# A nanobody against a small exonuclease subunit

The surface we are looking at is mostly helical, with a short loop between the helices, and it mixes hydrophobic side chains with glutamates. It belongs to the putative exodeoxyribonuclease VII small subunit of Pseudomonas, and the binder covering it is a nanobody of 113 residues.

Here is the target: MSSDVRATYEENAAFIKATVERLERGEVSIDELESIAAQMSQSFQFCQDRLAKTRQVVAETMKQAAPASDC

And here is the starting nanobody: QVQLQESGGGLVQAGGSLRLSCAASGNTLSLILMGWYRQAPGKEREFVAAIALRGKAMYADSVKGRFTISRDNAKNTVYLQMNSLKPEDTAVYYCASLISGYWGQGTQVTVSS

Predicted structure:
């Protein structure tokens, strides 16, 4: 049961990269353009969410390691 | 966050030329696929042209051979050169970041016969 389309940061980043290459090679039709853009937006949002969570984890860890303020 | 500012619209006679500019800012992924759409009164917004990060362009059939999309990545600016303009090209032209779904405010292009 591993039919998740893009479940990890690396899978979403690879999809974005592969899709950019398809666009640059002219392999995307005008009819597909909005669908492809929506899929890239979803993968982009996934990657942004994972980076935001990582930044939050790092910030919390730094608070535990450093007794000073979080600035 | 993507910011898009169009300029270059105006009134031009049929057969004339006009160049639209779109100054863009945002993260690099949001700028990968940039384009122009247009909307004439009483019609749905339609695709005009798109350009990928390294310059591969796509055009609607109605503008092929007359319009050229380009980009200057050093300035984060996308251009639409419109030649051999026709009255049916009259519309509000919108710059878009297709991946982020953000659109500019639009610039009016009016082509008189």
């Amino acid at each position: 049961m591993s039919s998740d389309v893009r479940a990890t940061y690396e899978e979403n980043a690879a999809f974005i990269k592969a899709t950019v290459e398809r666009l640059e090679r002219g392999e995307v039709s005008i009819d597909e353009l909005e669908s492809i853009a929506a899929q890239m937006s979803q993968s982009f949002q996934f990657c942004q969410d994972r980076l935001a969570k990582t930044r939050q984890v790092v910030a919390e860890t730094m608070k535990q390691a450093a007794p000073a303020s979080d600035c | 966050q993507v910011q898009l500012q169009e300029s270059g619209g105006g009134l031009v006679q049929a057969g004339g030329s006009l160049r639209l500019s779109c100054a863009a800012s945002g993260n690099t992924l949001s700028l990968i696929l940039m384009g122009w759409y247009r909307q004439a009164p009483g019609k749905e917004r339609e695709f005009v042209a798109a350009i990928a990060l390294r310059g591969k362009a796509m055009y609607a059939d109605s503008v092929k051979g007359r319009f050229t999309i380009s980009r200057d990545n050093a300035k984060n600016t996308v251009y639409l050169q419109m030649n051999s303009l026709k009255p049916e090209d009259t519309a509000v032209y919108y710059c878009a970041s297709l991946i982020s779904g953000y659109w500019g405010q639009g610039t009016q292009v009016t082509v008189s016969s």

Numbering runs sequentially along each chain, with no antibody scheme. Every structure and binding outcome here is computed, and none is measured. Each mutant is built on the best design so far, the current lead, and compared with it.

## 1. Positions 27, 54 and 98

We begin with isoleucine in place of Asn27, isoleucine in place of Arg54 and valine in place of Leu98. Asn27, in CDR1, grazes target Phe44 and Gln48. Arg54, in CDR2, rests on target Glu24 with a backbone hydrogen bond, and Leu98, in CDR3, meets target Leu33.

As a result of these edits, predicted affinity falls sharply. The mutant cannot be placed reliably on the target, so we have no contacts to interpret and cannot single out an edit. We keep the starting design.

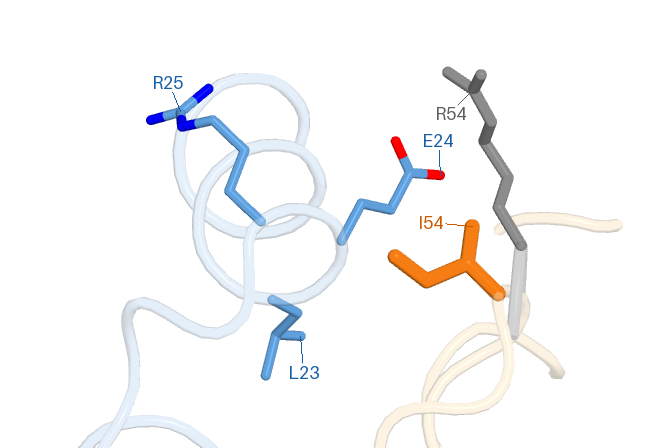
Isoleucine in place of Arg54 near target Leu23, Glu24 and Arg25, with the old side chain gray, the new one orange and the target's residues blue. Here and below, any dashes link polar atoms that lie close in one sampled model; the text counts only contacts that most of the models share.

## 2. Position 29

Now take glutamate in place of Leu29, a CDR1 residue lying against target Phe44.

In summary, this edit is a predicted improvement, and we carry it forward. Glu29 still lies against the ring, and Tyr37 in the binder's framework gains a hydrogen bond to target Glu34. Glutamate is no obvious partner for phenylalanine, so the benefit may be indirect, through a small shift in how the binder sits.

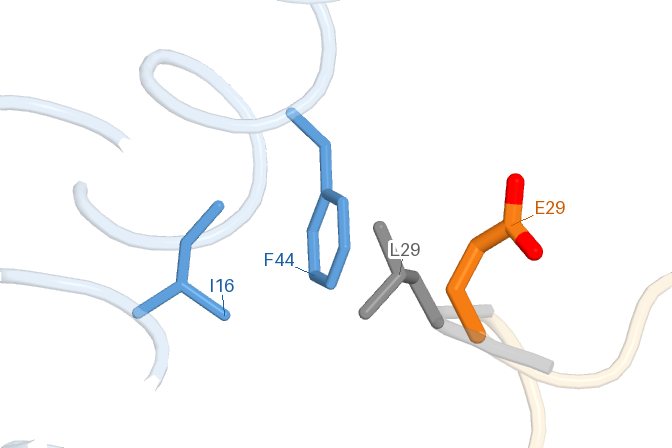
Glutamate in place of Leu29, with target Ile16 and Phe44.

## 3. Position 58

Next comes tryptophan in place of Met58, in CDR2, where methionine sits on target Ile30 and Leu33.

Following this edit, modelled affinity rises above that of the current lead, so Trp58 stays. It keeps both contacts, reaches target Leu23 and forms a hydrogen bond to the backbone of target Val28. Tryptophan offers a broad hydrophobic face and a ring NH, which probably suits a greasy patch beside exposed backbone. That seems to outweigh the contacts lost from binder Leu33 and Ala52 to target Leu23, and from binder Leu98 to target Leu33.

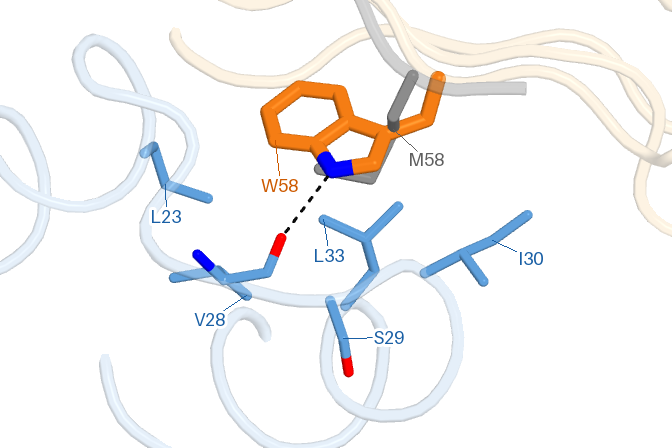
Tryptophan in place of Met58, with target Leu23, Val28, Ser29, Ile30 and Leu33.

## 4. Position 27

Consider glycine in place of Asn27, which in the current lead only brushes target Gln48.

Predicted affinity turns out essentially unchanged. Glycine makes no lasting contact with the target, suggesting that the asparagine contributes little at this edge of the interface. The current lead stands.

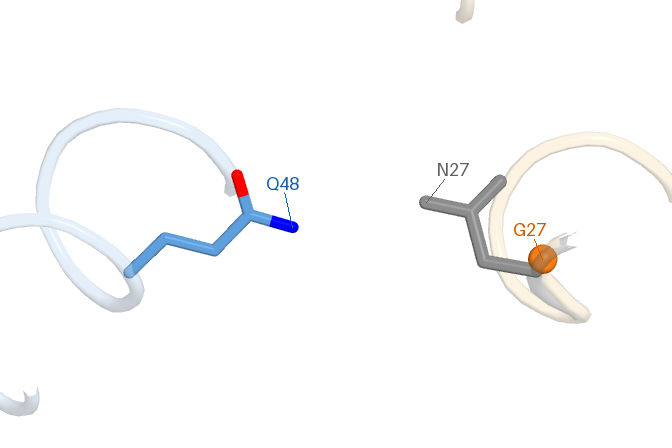
Glycine in place of Asn27, with target Gln48.

## 5. Positions 27, 32 and 98

This mutant has threonine in place of Asn27, lysine in place of Ile32 and threonine in place of Leu98. Asn27 skims target Gln48, Ile32 in CDR1 meets target Val20, Met40 and Phe44, and Leu98 lightly touches target Leu33 and Ala37.

With these edits, the binder is predicted to bind much less tightly, and we drop them. Thr27 grazes Phe44, Lys32 retains only Val20, and Thr98 sits on Ala37. Binder Ser30 and Ser100 gain Phe44, and binder Leu33 regains target Leu23. However, the binder's Tyr37 loses its hydrogen bond, its Lys56 leaves Glu24 and its Ile99 stops leaning on Ser41. The disturbance is widespread, and we cannot assign it to one edit.

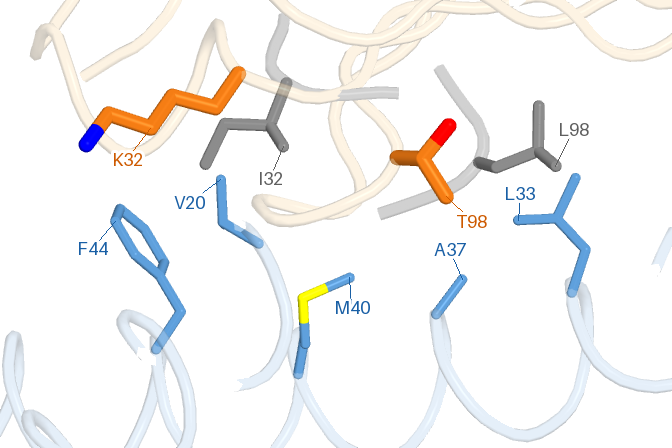
Lysine in place of Ile32 and threonine in place of Leu98, with target Val20, Leu33, Ala37, Met40 and Phe44.

## 6. Position 98

Here we have valine in place of Leu98 by itself. The leucine, remember, just reaches target Leu33 and Ala37.

The predicted affinity marks a decline from the current lead, and leucine stays. Valine only brushes Ala37. Being shorter and branched close to the backbone, it may fill this space less well, so even a light contact can matter.

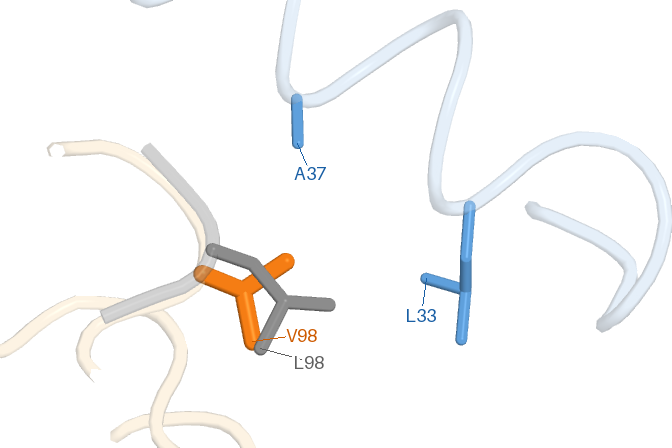
Valine in place of Leu98, with target Leu33 and Ala37.

## 7. Position 98

At the same spot, facing target Leu33 and Ala37, we put tryptophan in place of Leu98.

As a result, computed affinity drops steeply, and the edit is discarded. Yet the ring presses against target Leu33, Glu34 and Ala37, so more contact is no guarantee of a better design. The bulk may crowd the helix. Taken with valine, this suggests a space that suits leucine's size and shape.

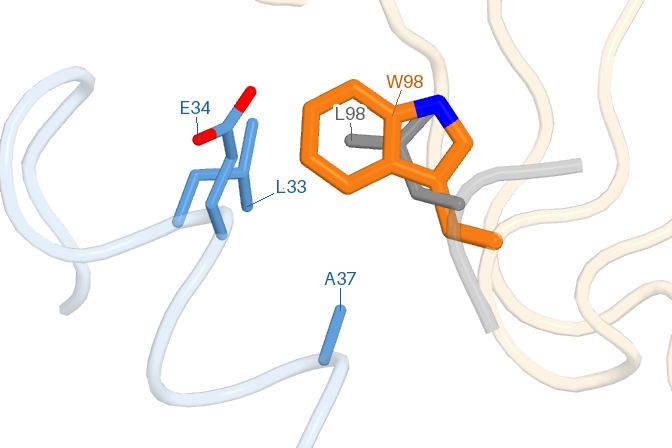
Tryptophan in place of Leu98, with target Leu33, Glu34 and Ala37.

## 8. Position 99

One step along CDR3, take serine in place of Ile99. The isoleucine nestles among target Ala37, Met40, Ser41 and Phe44, with a backbone hydrogen bond to Ser41.

The summary here is a predicted setback, so we keep isoleucine. Serine holds only Met40, and the hydrogen bond disappears. Binder Ser30 takes over from Glu29 at Phe44, Leu98 settles on Ala37, and Lys56 leaves Glu24. A small polar side chain probably leaves too much of this hydrophobic patch uncovered.

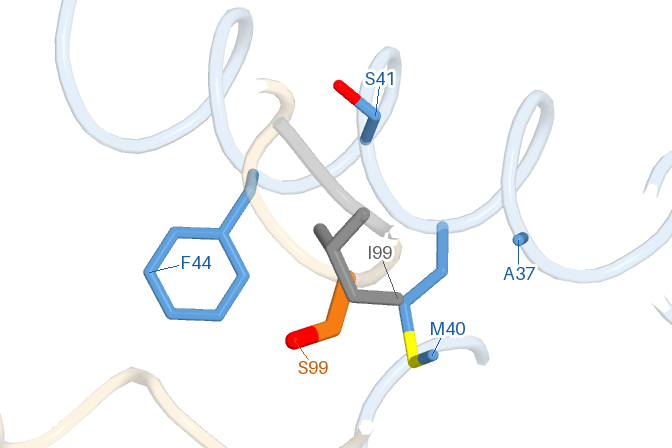
Serine in place of Ile99, with target Ala37, Met40, Ser41 and Phe44.

## 9. Position 99

Now consider aspartate in place of Ile99, on that same patch of target Ala37, Met40, Ser41 and Phe44.

Relative to the current lead, modelled affinity decreases, and we pass on this edit. Asp99 keeps the backbone bond to Ser41 but rests only on Met40. Binder Ser30 again replaces Glu29 at Phe44, and Tyr37 leans on target Glu34. Since aspartate and serine both fall short, with and without the bond, the likely common cause is lost hydrophobic cover.

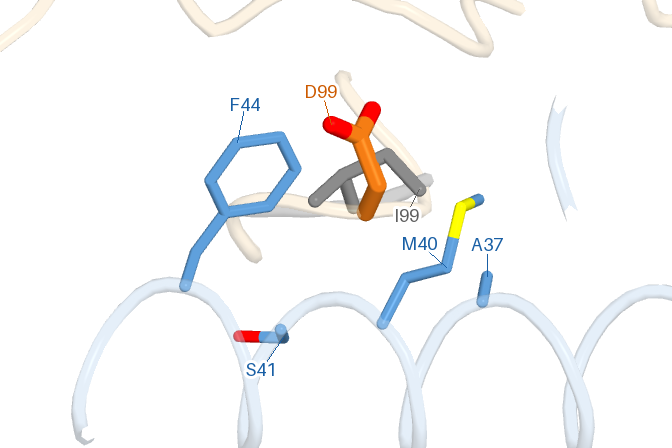
Aspartate in place of Ile99, with target Ala37, Met40, Ser41 and Phe44.

## 10. Positions 32, 54 and 59

We combine valine in place of Ile32, lysine in place of Arg54 and phenylalanine in place of Tyr59. Ile32 touches target Val20, Met40 and Phe44. Arg54 has a salt bridge to target Glu21 alongside its hold on Glu24, and Tyr59, in CDR2, skims target Ile30.

Predicted affinity turns out lower, and the current lead stands. Val32 only grazes Val20, Leu23 and Met40. Lys54 keeps Glu24 but loses the salt bridge, while Phe59 skims Ile30 as before. Looser packing and the missing bridge are both candidates, and this mutant cannot separate them.

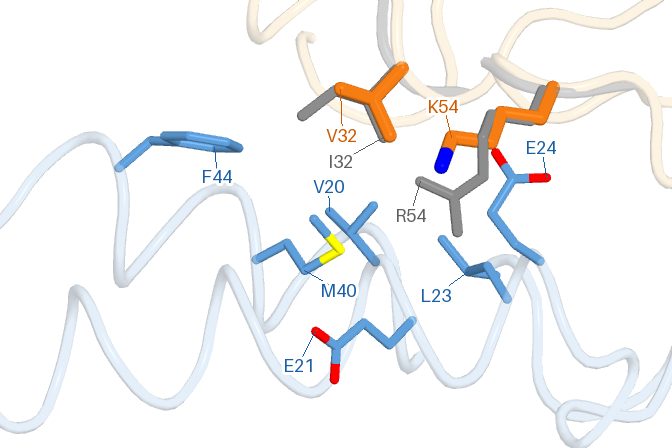
Valine in place of Ile32 and lysine in place of Arg54, with target Val20, Glu21, Leu23, Glu24, Met40 and Phe44.

## 11. Position 55

Take histidine in place of Gly55, a CDR2 residue that makes only glancing contact with target Glu24.

With this edit, the binder is predicted to bind about as tightly. Histidine's contact with Glu24 is just as faint, so the ring probably points toward solvent. We stay with glycine.

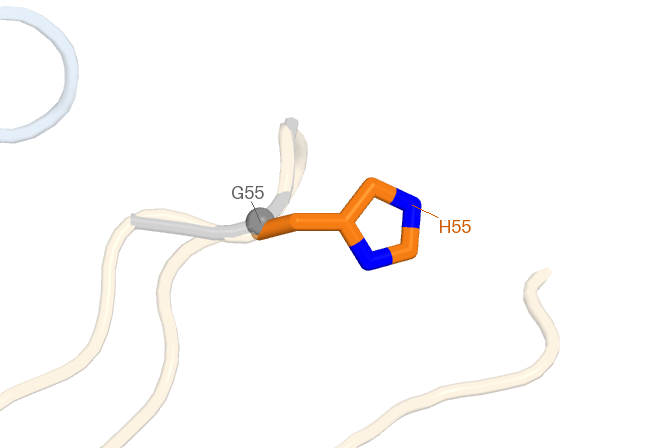
Histidine in place of Gly55, with no target residue close enough to be drawn.

## 12. Position 52

Also in CDR2, we put methionine in place of Ala52, which just brushes target Glu24.

The prediction registers a decline from the current lead, so alanine remains. Methionine reaches target Val20, Leu23 and Glu24, but binder Glu29 and Ile32 lose Phe44 as Ser30 gains it, and Lys56 leaves Glu24. The long side chain may nudge neighbouring residues out of position.

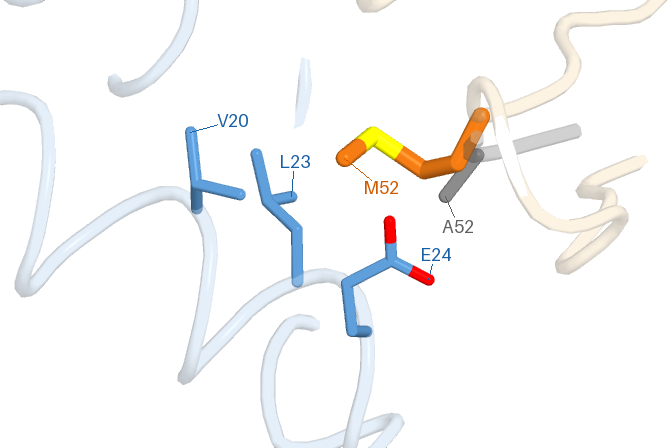
Methionine in place of Ala52, with target Val20, Leu23 and Glu24.

## 13. Position 54

Here is lysine in place of Arg54 on its own. The arginine bridges to target Glu21, rests on Glu24 and makes a backbone hydrogen bond to it.

As a result of this edit, computed affinity roughly holds, and we keep arginine. Lysine preserves both interactions with Glu24 but gives up the salt bridge, which therefore seems dispensable. That points to Val32, Phe59 or the combination of edits as the trouble in mutant 10.

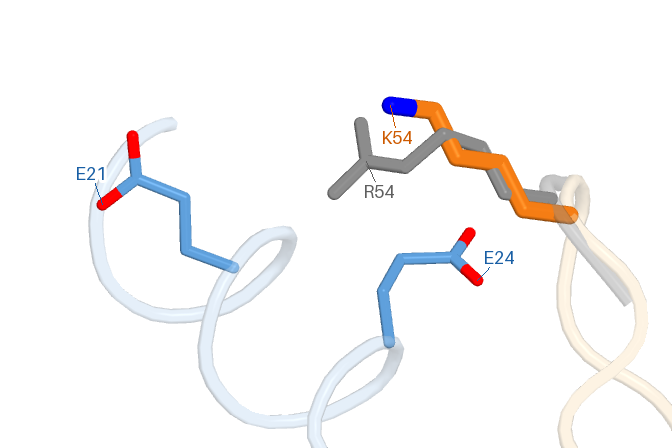
Lysine in place of Arg54, with target Glu21 and Glu24.

## 14. Positions 29, 54 and 59

This mutant carries proline in place of Glu29, tryptophan in place of Arg54 and lysine in place of Tyr59. Glu29 lies against target Phe44, Arg54 engages target Glu21 and Glu24, and Tyr59 grazes target Ile30.

In summary, these edits are a predicted setback, and none is kept. Pro29 and Lys59 touch what their predecessors did. Trp54 spreads over Val20, Leu23 and Glu24, but the salt bridge goes, as do the backbone bonds from binder positions 53 and 54 to Glu24. The binder's Ile32 leaves Val20 and its Lys56 leaves Glu24, while Tyr37 and Leu98 gain packing on target Glu34 and Leu33. The lost backbone bonds are a plausible cause, though no edit is isolated.

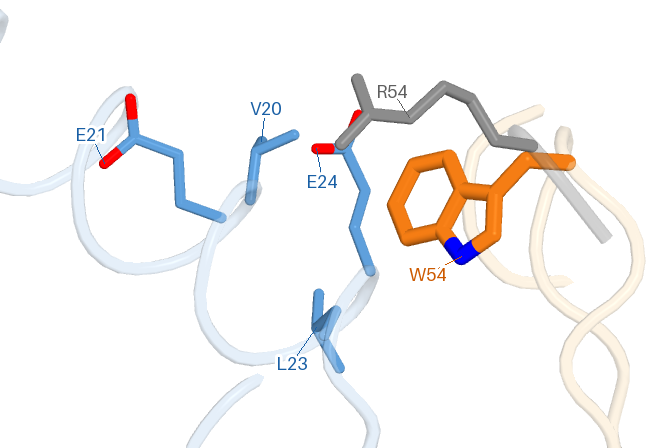
Tryptophan in place of Arg54, with target Val20, Glu21, Leu23 and Glu24.

## 15. Position 33

Next is tyrosine in place of the binder's Leu33, a CDR1 residue that happens to rest on the target's own Leu33.

Following this edit, predicted affinity falls far below that of the current lead, and leucine stays. The model finds no dependable placement for the mutant. With no contacts to read, we can only suppose that a large ring with a hydroxyl fits poorly at this central hydrophobic spot.

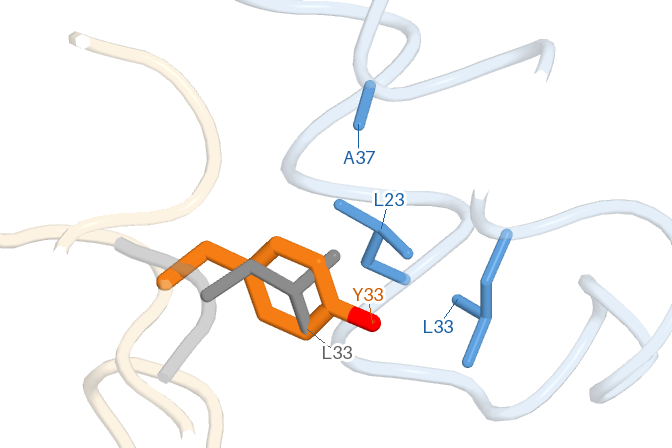
Tyrosine in place of binder Leu33, with target Leu23, Leu33 and Ala37.

## 16. Positions 32, 52 and 99

Now we combine lysine in place of Ile32, threonine in place of Ala52 and leucine in place of Ile99. Ile32 meets target Val20, Met40 and Phe44, and Ala52 brushes target Glu24. Ile99 covers target Ala37, Met40, Ser41 and Phe44, with its backbone bond to Ser41.

Predicted affinity turns out higher, and all three edits are kept. Thr52 sits against Leu23 and Glu24 and adds a hydrogen bond to Glu24. Leu99 retains Met40, Phe44 and the backbone bond, while Lys32 touches only Val20. Binder Ser30 replaces Glu29 at Phe44, Leu98 settles on Ala37, and Lys56 leaves Glu24.

Those shifts also appear in weaker mutants, so they do not explain the outcome. A compact hydrogen-bond donor beside Glu24 is an attractive explanation, but no edit earns the credit alone. Notice that Lys32 was also in mutant 5, so its presence there was not enough to condemn it.

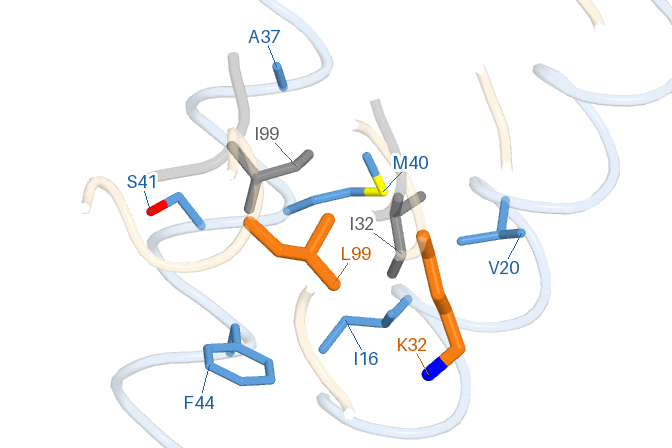
Leucine in place of Ile99 and lysine in place of Ile32, with target Ile16, Val20, Ala37, Met40, Ser41 and Phe44.

## What this target asks of a binder

The best design overall is mutant 16, carrying Glu29, Lys32, Thr52, Trp58 and Leu99. It is predicted to bind far better than the start, though confidence in the modelled interface is only moderate.

Its sequence is: QVQLQESGGGLVQAGGSLRLSCAASGNTESLKLMGWYRQAPGKEREFVAAITLRGKAWYADSVKGRFTISRDNAKNTVYLQMNSLKPEDTAVYYCASLLSGYWGQGTQVTVSS

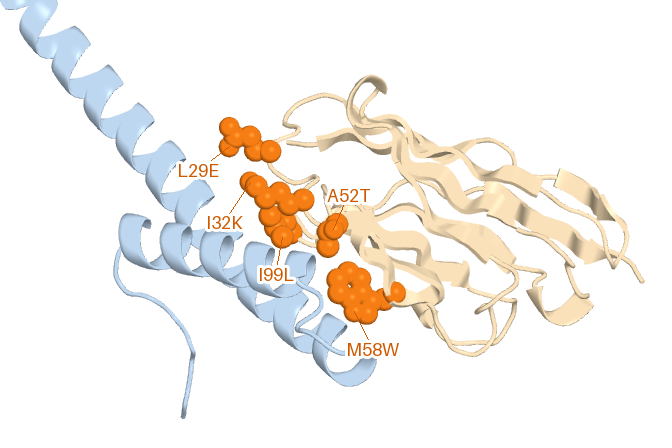
The whole final complex, with the target pale blue, the binder pale orange and the side chains that differ from the start as orange spheres.

The predictions favor hydrophobic cover on two patches. Over target Leu23, Ile30 and Leu33, they favor tryptophan at binder position 58, bonded to the backbone of target Val28 and accompanied by framework Phe47. Over target Ala37, Met40 and Phe44, they favor leucine at 98 and leucine or isoleucine at 99, with a backbone bond to target Ser41.

Polar anchors complete the modelled interface. Target Glu24 takes backbone bonds from binder positions 53 and 54 and a hydrogen bond from Thr52, while target Glu34 pairs with binder Tyr37. Arginine and lysine serve about equally at 54. Glutamate is favored over leucine at 29, for reasons the contacts leave unclear, and the single edits at 27 and 55 make little difference.

The predictions argue against tyrosine at binder position 33, methionine at 52, valine or tryptophan at 98, and serine or aspartate at 99. Added bulk is favored at 58, where it brings both packing and a hydrogen bond, but elsewhere they favor side chains that match the space available.